Nanobody design against a CHC2-type zinc finger protein

The target is the zinc finger CHC2-type domain-containing protein from [Eubacterium] siraeum.

Target sequence: MSFSKSKPSNYVTKEQIERARNVDMVEFLERTEGFSVKKSGNGYRCDVHDSLFITNDRKGWYWNSRDEGGNNAIAFCMKIYGQSFTEAVKSLCGDI

Starting nanobody, numbered sequentially along the chain: EVQLVESGGGLVQAGGSLRLSCVASGITSGLFSMAWYRQPPGNERDWVATIRLLRTEYADSVKGRFTVSRDNAKNTLYLQMNSLEPEDTATYYCWDPYRQIWGQGTLVTVSS

This is the structural model for those sequences.
């Protein structure tokens, strides 16, 4: 037996959250901000914002001059762009 | 699905102005970055301008004449083109760098 529910417009699925959580931060910054992000030590660093560091797994980030950091692109959208959690997830997944 | 639809193209005299729009449909949240490209007849697509959340950039050939802007409430990107020259004749496309999707294009013809 199956039962189908309408989802509210502000709802995100577990699949959407996982996809957003796994966004490659280097690729994300290059596509969205046009940052040149280069391998630097045990991670990556942005040329024009040298206080912005991306972790070696390409998921986490620290932006020391802004005193902000996070474990994924969702956190970046929320802290740097001021998006809500739902907004960030939907934007990162391409509104799937 | 997200779709990009440009409009506002047409025939304009040199020295004139035109405003292009690009409407993004299927978006449930804001856009990250959006760009304008143009393809002159028989040539490759050339970058024109990119509006990002943290900065805006222009090709040297259009600086001071073109202005990109957006209305996030309407999910619409604009290109204001002033002091148009015959060399600005092209099909103009909007581009979403994150989603890597193109619009269909709108033709601008600048007559001398």
């Amino acid at each position: 037996m199956s039962f189908s529910k309408s989802k509210p417009s502000n709802y995100v699925t577990k699949e959407q959250i996982e996809r957003a959580r796994n966004v490659d931060m280097v690729e994300f910054l290059e596509r969205t901000e046009g940052f040149s992000v280069k391998k630097s030590g045990n991670g990556y660093r942005c040329d024009v914002h040298d206080s912005l560091f991306i972790t070696n797994d390409r998921k986490g980030w620290y932006w020391n001059s802004r005193d902000e950091g996070g474990n994924n692109a969702i956190a970046f959208c929320m802290k740097i762009y001021g998006q809500s959690f739902t907004e960030a997830v939907k934007s990162l997944c391409g509104d799937i | 699905e997200v779709q990009l639809v440009e409009s506002g193209g047409g025939l304009v005299q040199a020295g004139g102005s035109l405003r292009l729009s690009c409407v993004a449909s299927g978006i449930t949240s804001g856009l990250f970055s959006m760009a304008w490209y143009r393809q002159p007849p028989g040539n490759e697509r050339d970058w024109v301008a990119t509006i990002r959340l943290l900065r805006t950039e222009y090709a040297d050939s259009v600086k001071g004449r073109f202005t990109v802007s957006r209305d996030n409430a309407k999910n619409t990107l604009y290109l204001q083109m002033n002091s148009l020259e015959p060399e600005d004749t092209a099909t103009y496309y909007c581009w979403d760098p994150y989603r890597q999707i193109w619009g269909q294009g709108t033709l601008v013809t600048v007559s001398s």

The structures and outcomes described here all come from computed predictions, not from measurements.

Is the binder change Tyr98Met, in CDR3, bad news for binding? Yes, predicted binding suffers badly. Tyr98 rests against target Phe28, Thr32 and Leu92 and hydrogen bonds to the Leu92 backbone, whereas the methionine variant has no reliable placement. A flexible chain probably cannot replace the broad ring and its polar group. The starting design remains the baseline, the best design so far, on which each step builds.

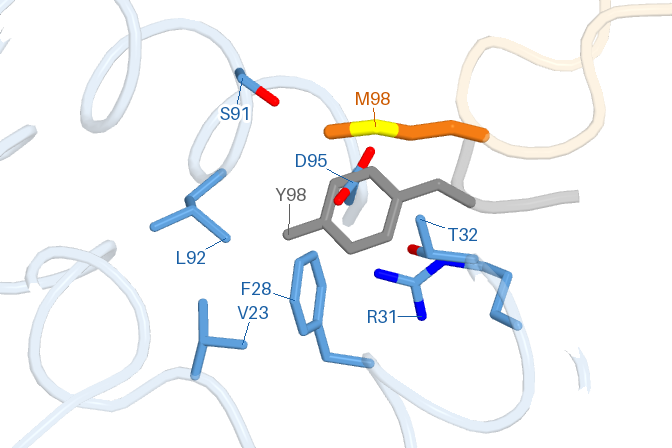
Tyr98Met, with the old side chain gray, the new one orange, and target residues including Phe28, Thr32 and Leu92 blue. In every panel, a dashed line is a polar contact in that particular model; only those that persist from model to model count as bonds in the text.

Would Arg52Lys with Leu54Ile, both in CDR2, compromise the binder's hold? Yes, the hold is predicted to loosen. Binder Arg52 hydrogen bonds to the backbone of target Thr32 and Glu33, while binder Leu54 touches target Glu33 and Trp63. Both changes conserve chemistry but alter shape, which may matter here. The variant's position is uncertain, and neither change can be singled out.

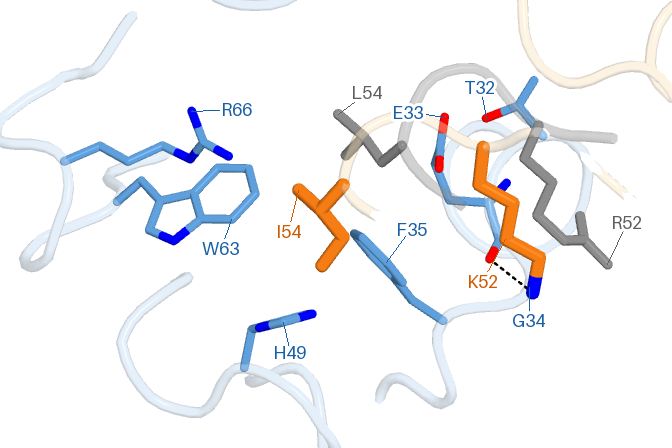
Arg52Lys and Leu54Ile near target Thr32, Glu33 and Trp63.

Is binding lost with Tyr98Thr? Yes, computed binding declines steeply, and no dependable bound arrangement emerges. Threonine keeps a hydroxyl but is probably too short to cover target Phe28 or reach the Leu92 backbone as tyrosine does.

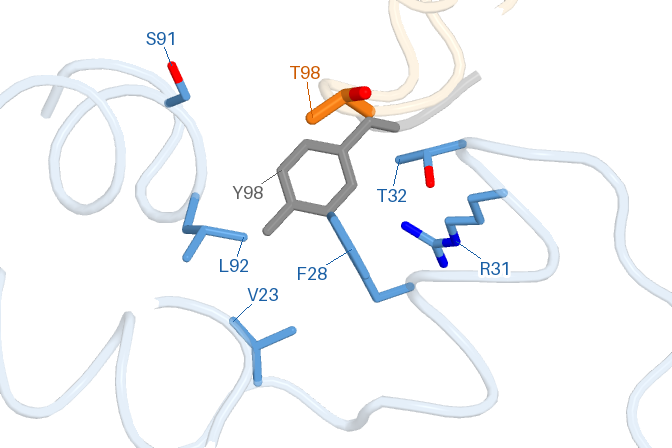
Tyr98Thr, overlaid on the baseline pose, near target Phe28 and Leu92.

After Ser33Arg, in CDR1, does the binder attach better than before? No, it is predicted to attach far less well. Binder Ser33 sits against target Thr32 and hydrogen bonds to its backbone. The arginine variant cannot be placed with confidence, perhaps because so close an approach leaves no room for a long side chain.

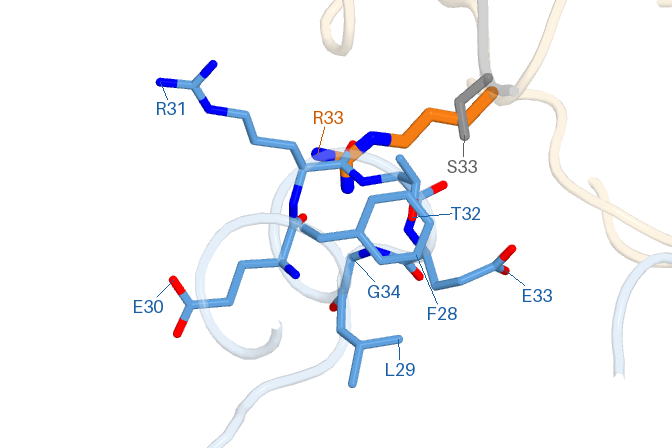
Ser33Arg, overlaid on the baseline pose, near target Arg31, Thr32 and Glu33.

How does binding fare with Phe32Thr in CDR1 and Arg55Tyr in CDR2? Modelled binding is severely impaired. Binder Phe32 nestles among target Phe28, Thr32, Cys77, Tyr81, Ser91 and Leu92, and binder Arg55 hydrogen bonds to the backbone of target Glu33 and Gly34. Taking the ring out of that largely nonpolar pocket is a plausible cause, but the changes come together and the new contacts are uncertain.

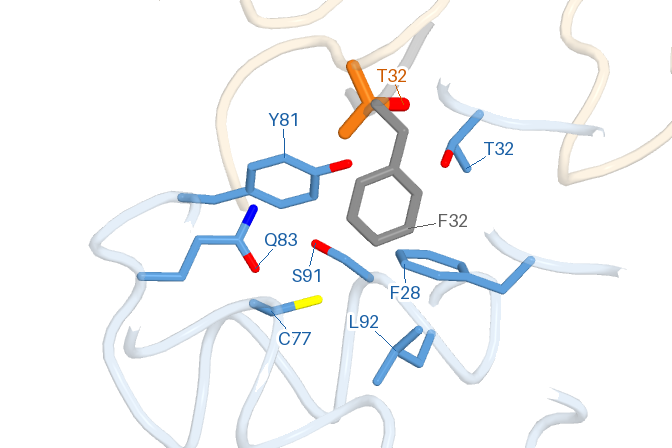
Phe32Thr, overlaid on the baseline pose, among target Phe28, Tyr81 and Leu92.

Is the Phe32Arg variant a poorer binder than the baseline? Yes, it is predicted to be much poorer, with no convincing fit to the target. Arginine has bulk, but it would put a charge where the phenyl ring meets target Phe28, Cys77 and Leu92, and burying an unpaired charge is usually costly.

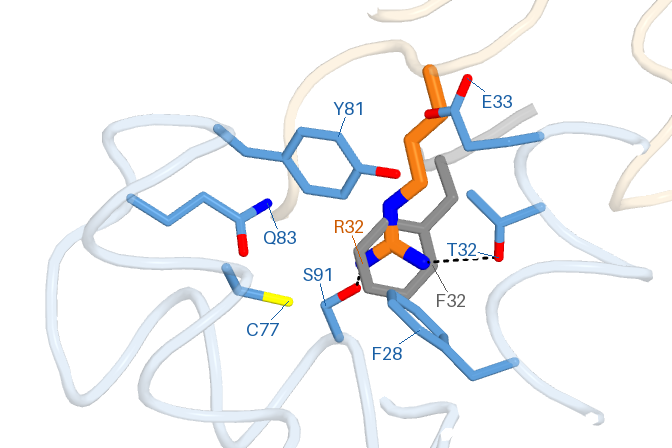
Phe32Arg among target Phe28, Cys77 and Tyr81.

Is Gly30Arg, in CDR1, bad news for binding? No, good news: predicted binding rises sharply. Glycine offers only a backbone hydrogen bond to target Ser91. Arginine keeps it, hydrogen bonds to the backbone of target Tyr81 and lies against Gln83, so its length seems to recruit unused surface. Binder Thr28, Ser29 and Arg99 also gain contacts. Arg30 joins the baseline.

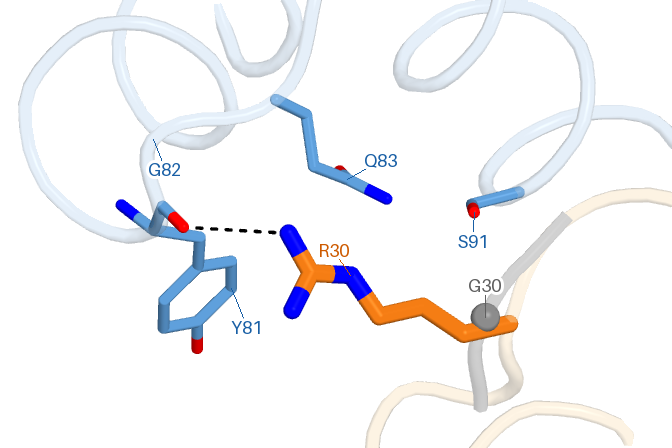
Gly30Arg near target Tyr81, Gln83 and Ser91.

Would the neighbouring change Ser29Tyr compromise the hold? Unlikely; the hold is expected to tighten. Serine hydrogen bonds to the backbone of target Glu87 and touches Lys90. Tyrosine gives up that bond but spreads across target Lys90, Ser91, Gly94 and Asp95. Meanwhile binder Arg30 trades its contact with target Gln83 for a salt bridge to Glu87. Both the wider packing and the charge pair may help, and Tyr29 is carried forward.

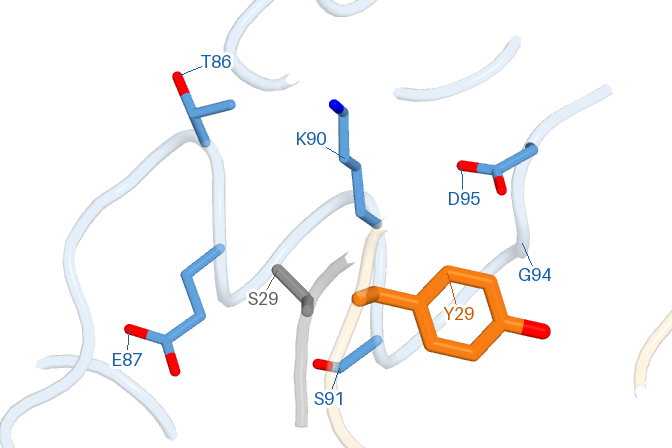
Ser29Tyr near target Glu87, Lys90, Gly94 and Asp95.

Is any binding lost with Arg52His? Yes, predicted binding declines. In this baseline, binder Arg52 hydrogen bonds to the backbone of target Arg31, Thr32 and Glu33. Histidine still touches Glu33 but bonds only to Thr32, probably because it lacks arginine's reach and spread of hydrogen bond donors.

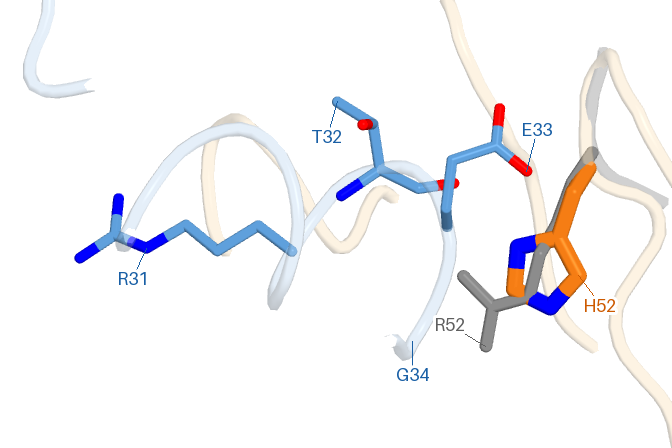
Arg52His beside target Arg31, Thr32 and Glu33.

Does the binder attach better after Tyr98Glu? No, its computed attachment is far weaker, and its position becomes unclear. Glutamate removes the ring and would bring a negative charge to target Phe28 and Leu92. Nor can a carboxylate donate a hydrogen bond to the target backbone.

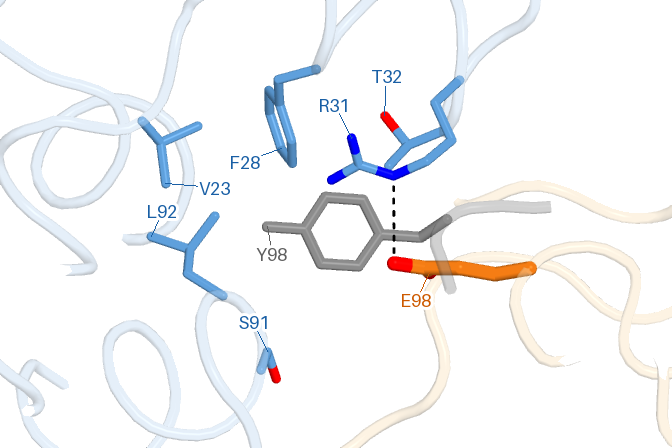
Tyr98Glu near target Phe28, Arg31 and Leu92.

What is the binding outcome of Thr28Pro with Tyr29Arg, both in CDR1? Predicted binding is greatly impaired, with no trustworthy structure for the complex. Binder Thr28 hydrogen bonds to target Asp95 through both side chain and backbone, and proline has neither a hydroxyl nor a backbone NH. The ring that covers target Lys90 and Gly94 goes too, so either change could be responsible.

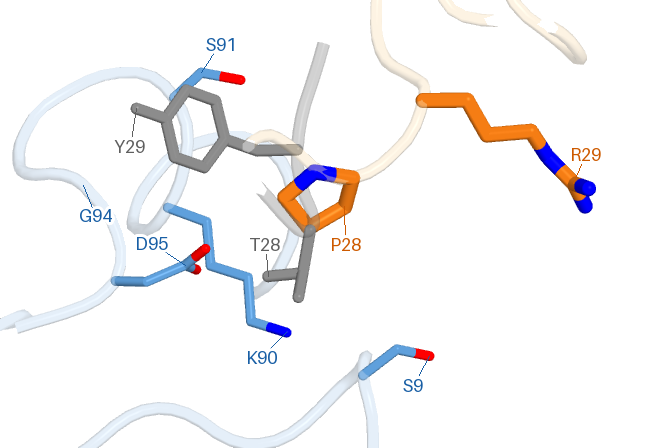
Thr28Pro and Tyr29Arg, overlaid on the baseline pose, near target Lys90 and Asp95.

Is the variant with Leu53His in CDR2 and Tyr98Trp a poorer binder than the baseline? No, it is predicted to be a better one. Histidine touches target Tyr81 as leucine does. Tryptophan stops packing against target Leu92 but still hydrogen bonds to its backbone, keeps Phe28 and Thr32, and extends over Val23, Glu27 and Arg31. Binder Leu54 and Arg99 also adjust their contacts. A preference for a large ring with a hydrogen bond donor would fit every variant at binder position 98, though this step does not isolate tryptophan. Both changes enter the baseline.

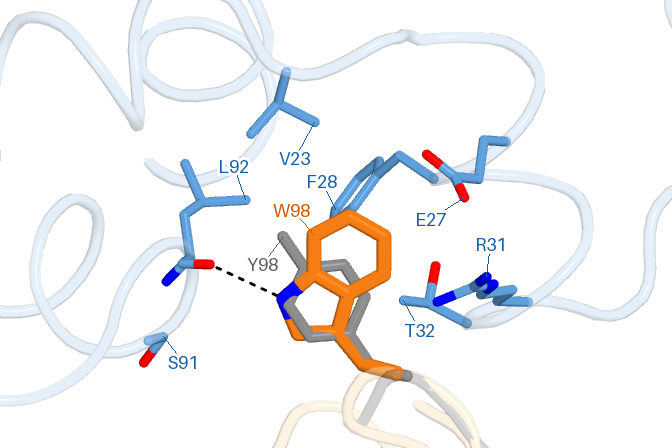
Tyr98Trp among target Val23, Glu27, Phe28 and Arg31.

Is Tyr29Arg with Arg55Lys bad news for binding? Yes, modelled binding suffers heavily. Unlike tyrosine, binder Arg29 finds no lasting contact, and its neighbours Thr28 and Arg30 lose hydrogen bonds to target Lys90 and Ser91, respectively. Binder position 55 only grazes the target before and after, making the lost tyrosine the likelier, though unproven, cause.

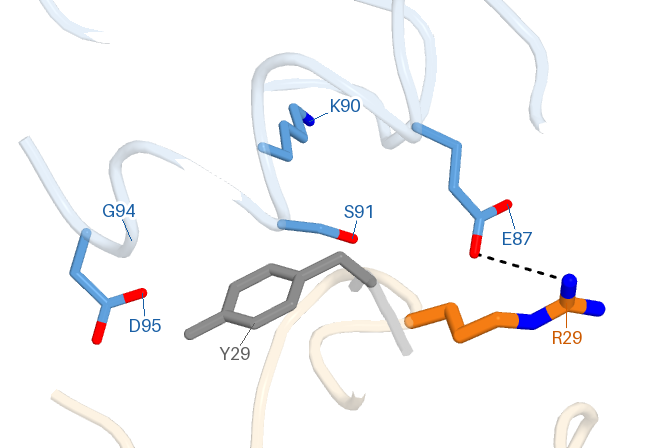
Tyr29Arg near target Lys90, Ser91 and Asp95.

Would Thr28Ile compromise the hold? Yes, it is expected to weaken greatly. Binder Thr28 now touches target Ser9 and hydrogen bonds to Lys90 and Asp95. Isoleucine, similarly branched but without a hydroxyl, maintains none of this, and binder Tyr29 loses contact with target Ser91, Gly94 and Asp95. The threonine's bonds appear to hold this part of the loop in place.

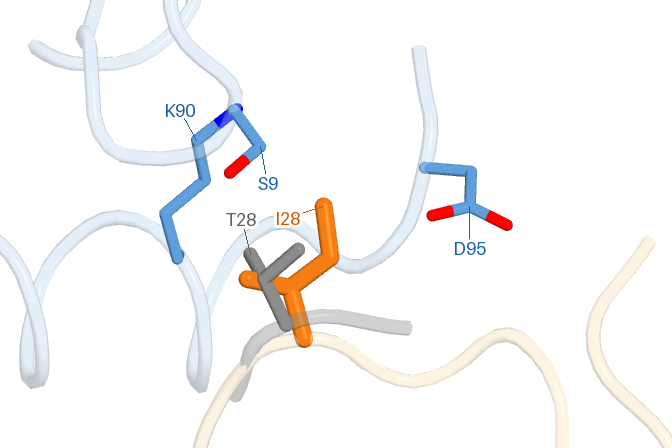
Thr28Ile near target Ser9, Lys90 and Asp95.

Is binding lost with Ser33Lys? Yes, predicted binding drops sharply, leaving no well-defined docking position. Like arginine, lysine is long and positive, and probably cannot reproduce serine's close hydrogen bond to the backbone of target Thr32.

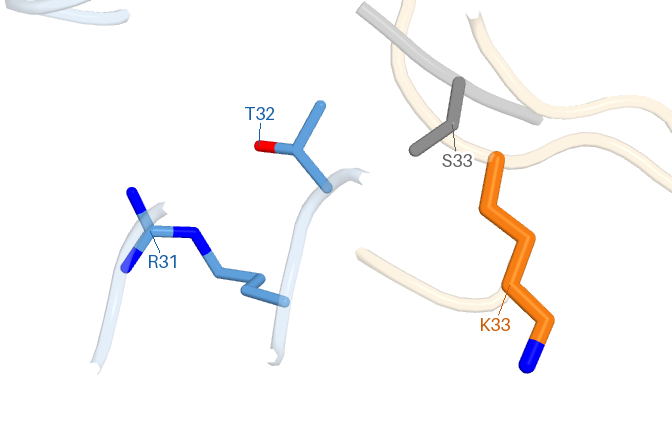
Ser33Lys beside target Arg31 and Thr32.

Does the binder attach better with Ser33Glu? No, it is computed to attach far less well, and again cannot be placed reliably. Since both charges fare badly, the likelier problem is fitting a large charged group where serine meets target Thr32.

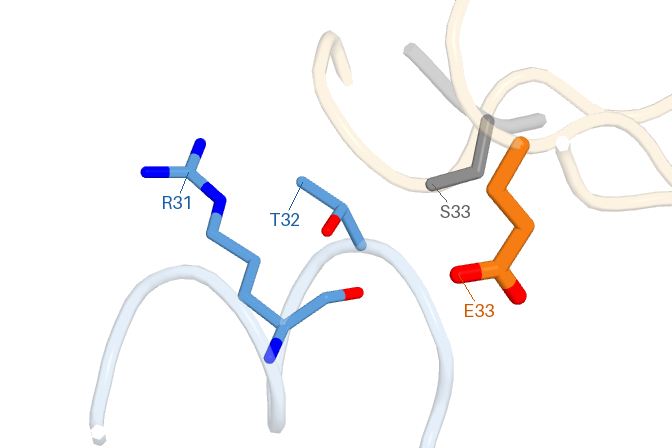
Ser33Glu beside target Arg31 and Thr32.

How does binding fare with His53Trp? Predicted binding is essentially unchanged. Tryptophan keeps the contact with target Tyr81 and adds Gln83, but binder Leu54 loses touch with target Phe35. The gain and loss may cancel, and the baseline keeps His53.

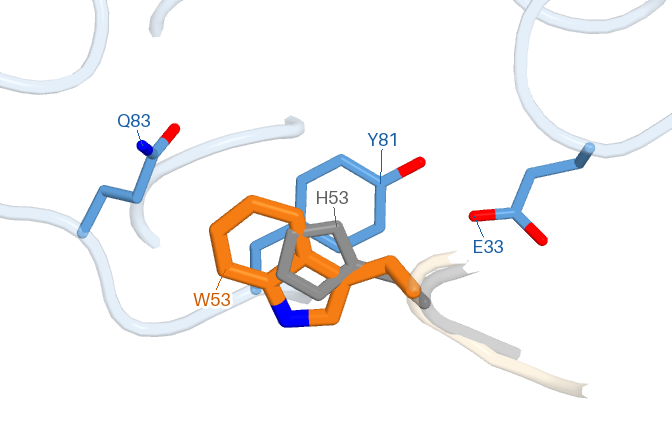
His53Trp near target Glu33, Tyr81 and Gln83.

Is the variant with Arg52Trp and Arg55Lys a poorer binder than the baseline? Yes, it is predicted to be far poorer. Tryptophan leans on target Thr32, Glu33 and Tyr81 but lacks arginine's hydrogen bonds to the Arg31 and Thr32 backbone, and binder Lys55 has no consistent partner. The binder shifts, and its Thr28 loses hydrogen bonds to target Lys90 and Asp95. The bulky ring may drive this movement, though the lysine could contribute.

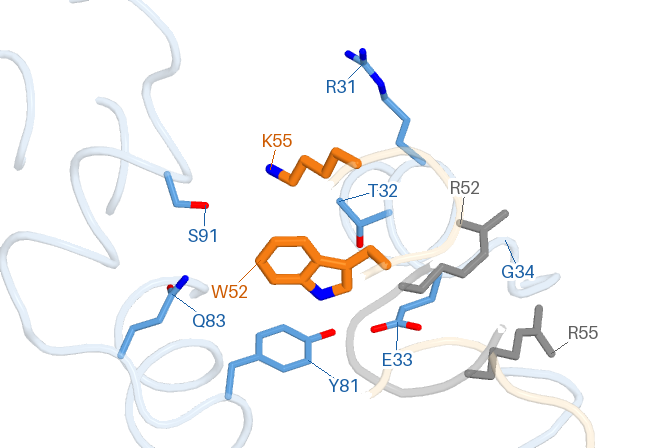
Arg52Trp and Arg55Lys near target Thr32, Glu33 and Tyr81.

Is Tyr29Arg with Arg30His bad news for binding? Yes, computed binding suffers greatly. Binder Arg29 fails to replace tyrosine's packing, and His30 merely touches target Glu87 where arginine forms a salt bridge. Binder Thr28 again loses its bonds to target Lys90 and Asp95. The blame cannot be divided, but these CDR1 residues seem to support one another.

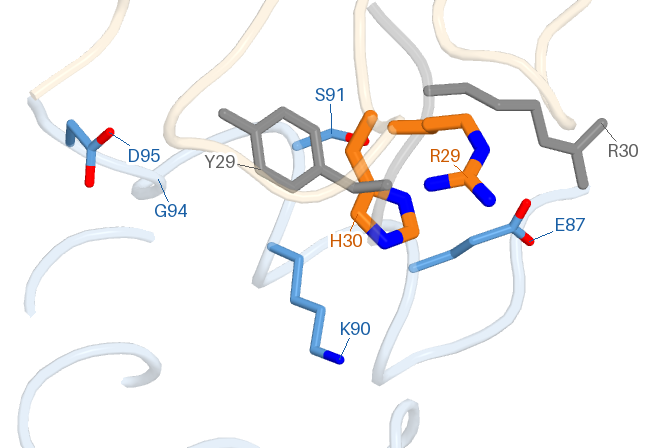
Tyr29Arg and Arg30His near target Glu87, Lys90 and Asp95.

The best design overall carries Ser29Tyr, Gly30Arg, Leu53His and Tyr98Trp. It has a confidently modelled interface and is predicted to bind far better than the starting nanobody.

Final sequence: EVQLVESGGGLVQAGGSLRLSCVASGITYRLFSMAWYRQPPGNERDWVATIRHLRTEYADSVKGRFTVSRDNAKNTLYLQMNSLEPEDTATYYCWDPWRQIWGQGTLVTVSS

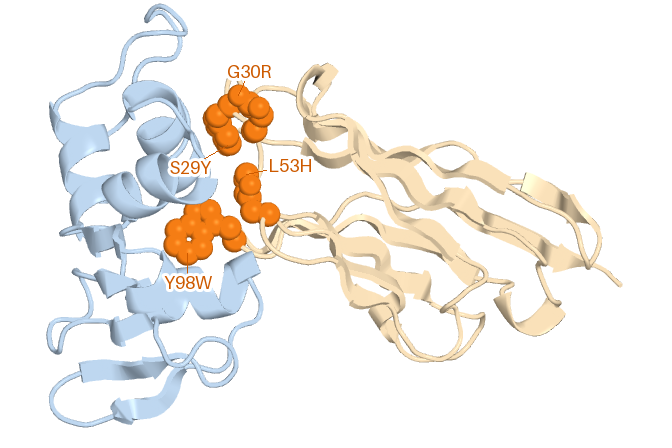
The final complex, with the target pale blue, the binder pale orange and the side chains that differ from the start as orange spheres.

Against this target, the predictions favor aromatic anchors around target Phe28 and Thr32: phenylalanine at binder position 32, and a large ring that can donate a hydrogen bond at 98, tryptophan in the best design. In CDR1 they favor threonine at 28 for bonding to target Lys90 and Asp95, tyrosine at 29 for broad packing, and arginine at 30 to pair with target Glu87. The target backbone around Thr32 is best met by a small serine at binder position 33 and arginine at 52, while position 53 accepts histidine or tryptophan about equally.

The predictions argue against nonaromatic residues at binder position 98, a positive charge at 32, long charged side chains at 33, and giving up the hydrogen bonds at 28 or 52. Arginine at 29 also looks best avoided, although it appears only alongside other changes.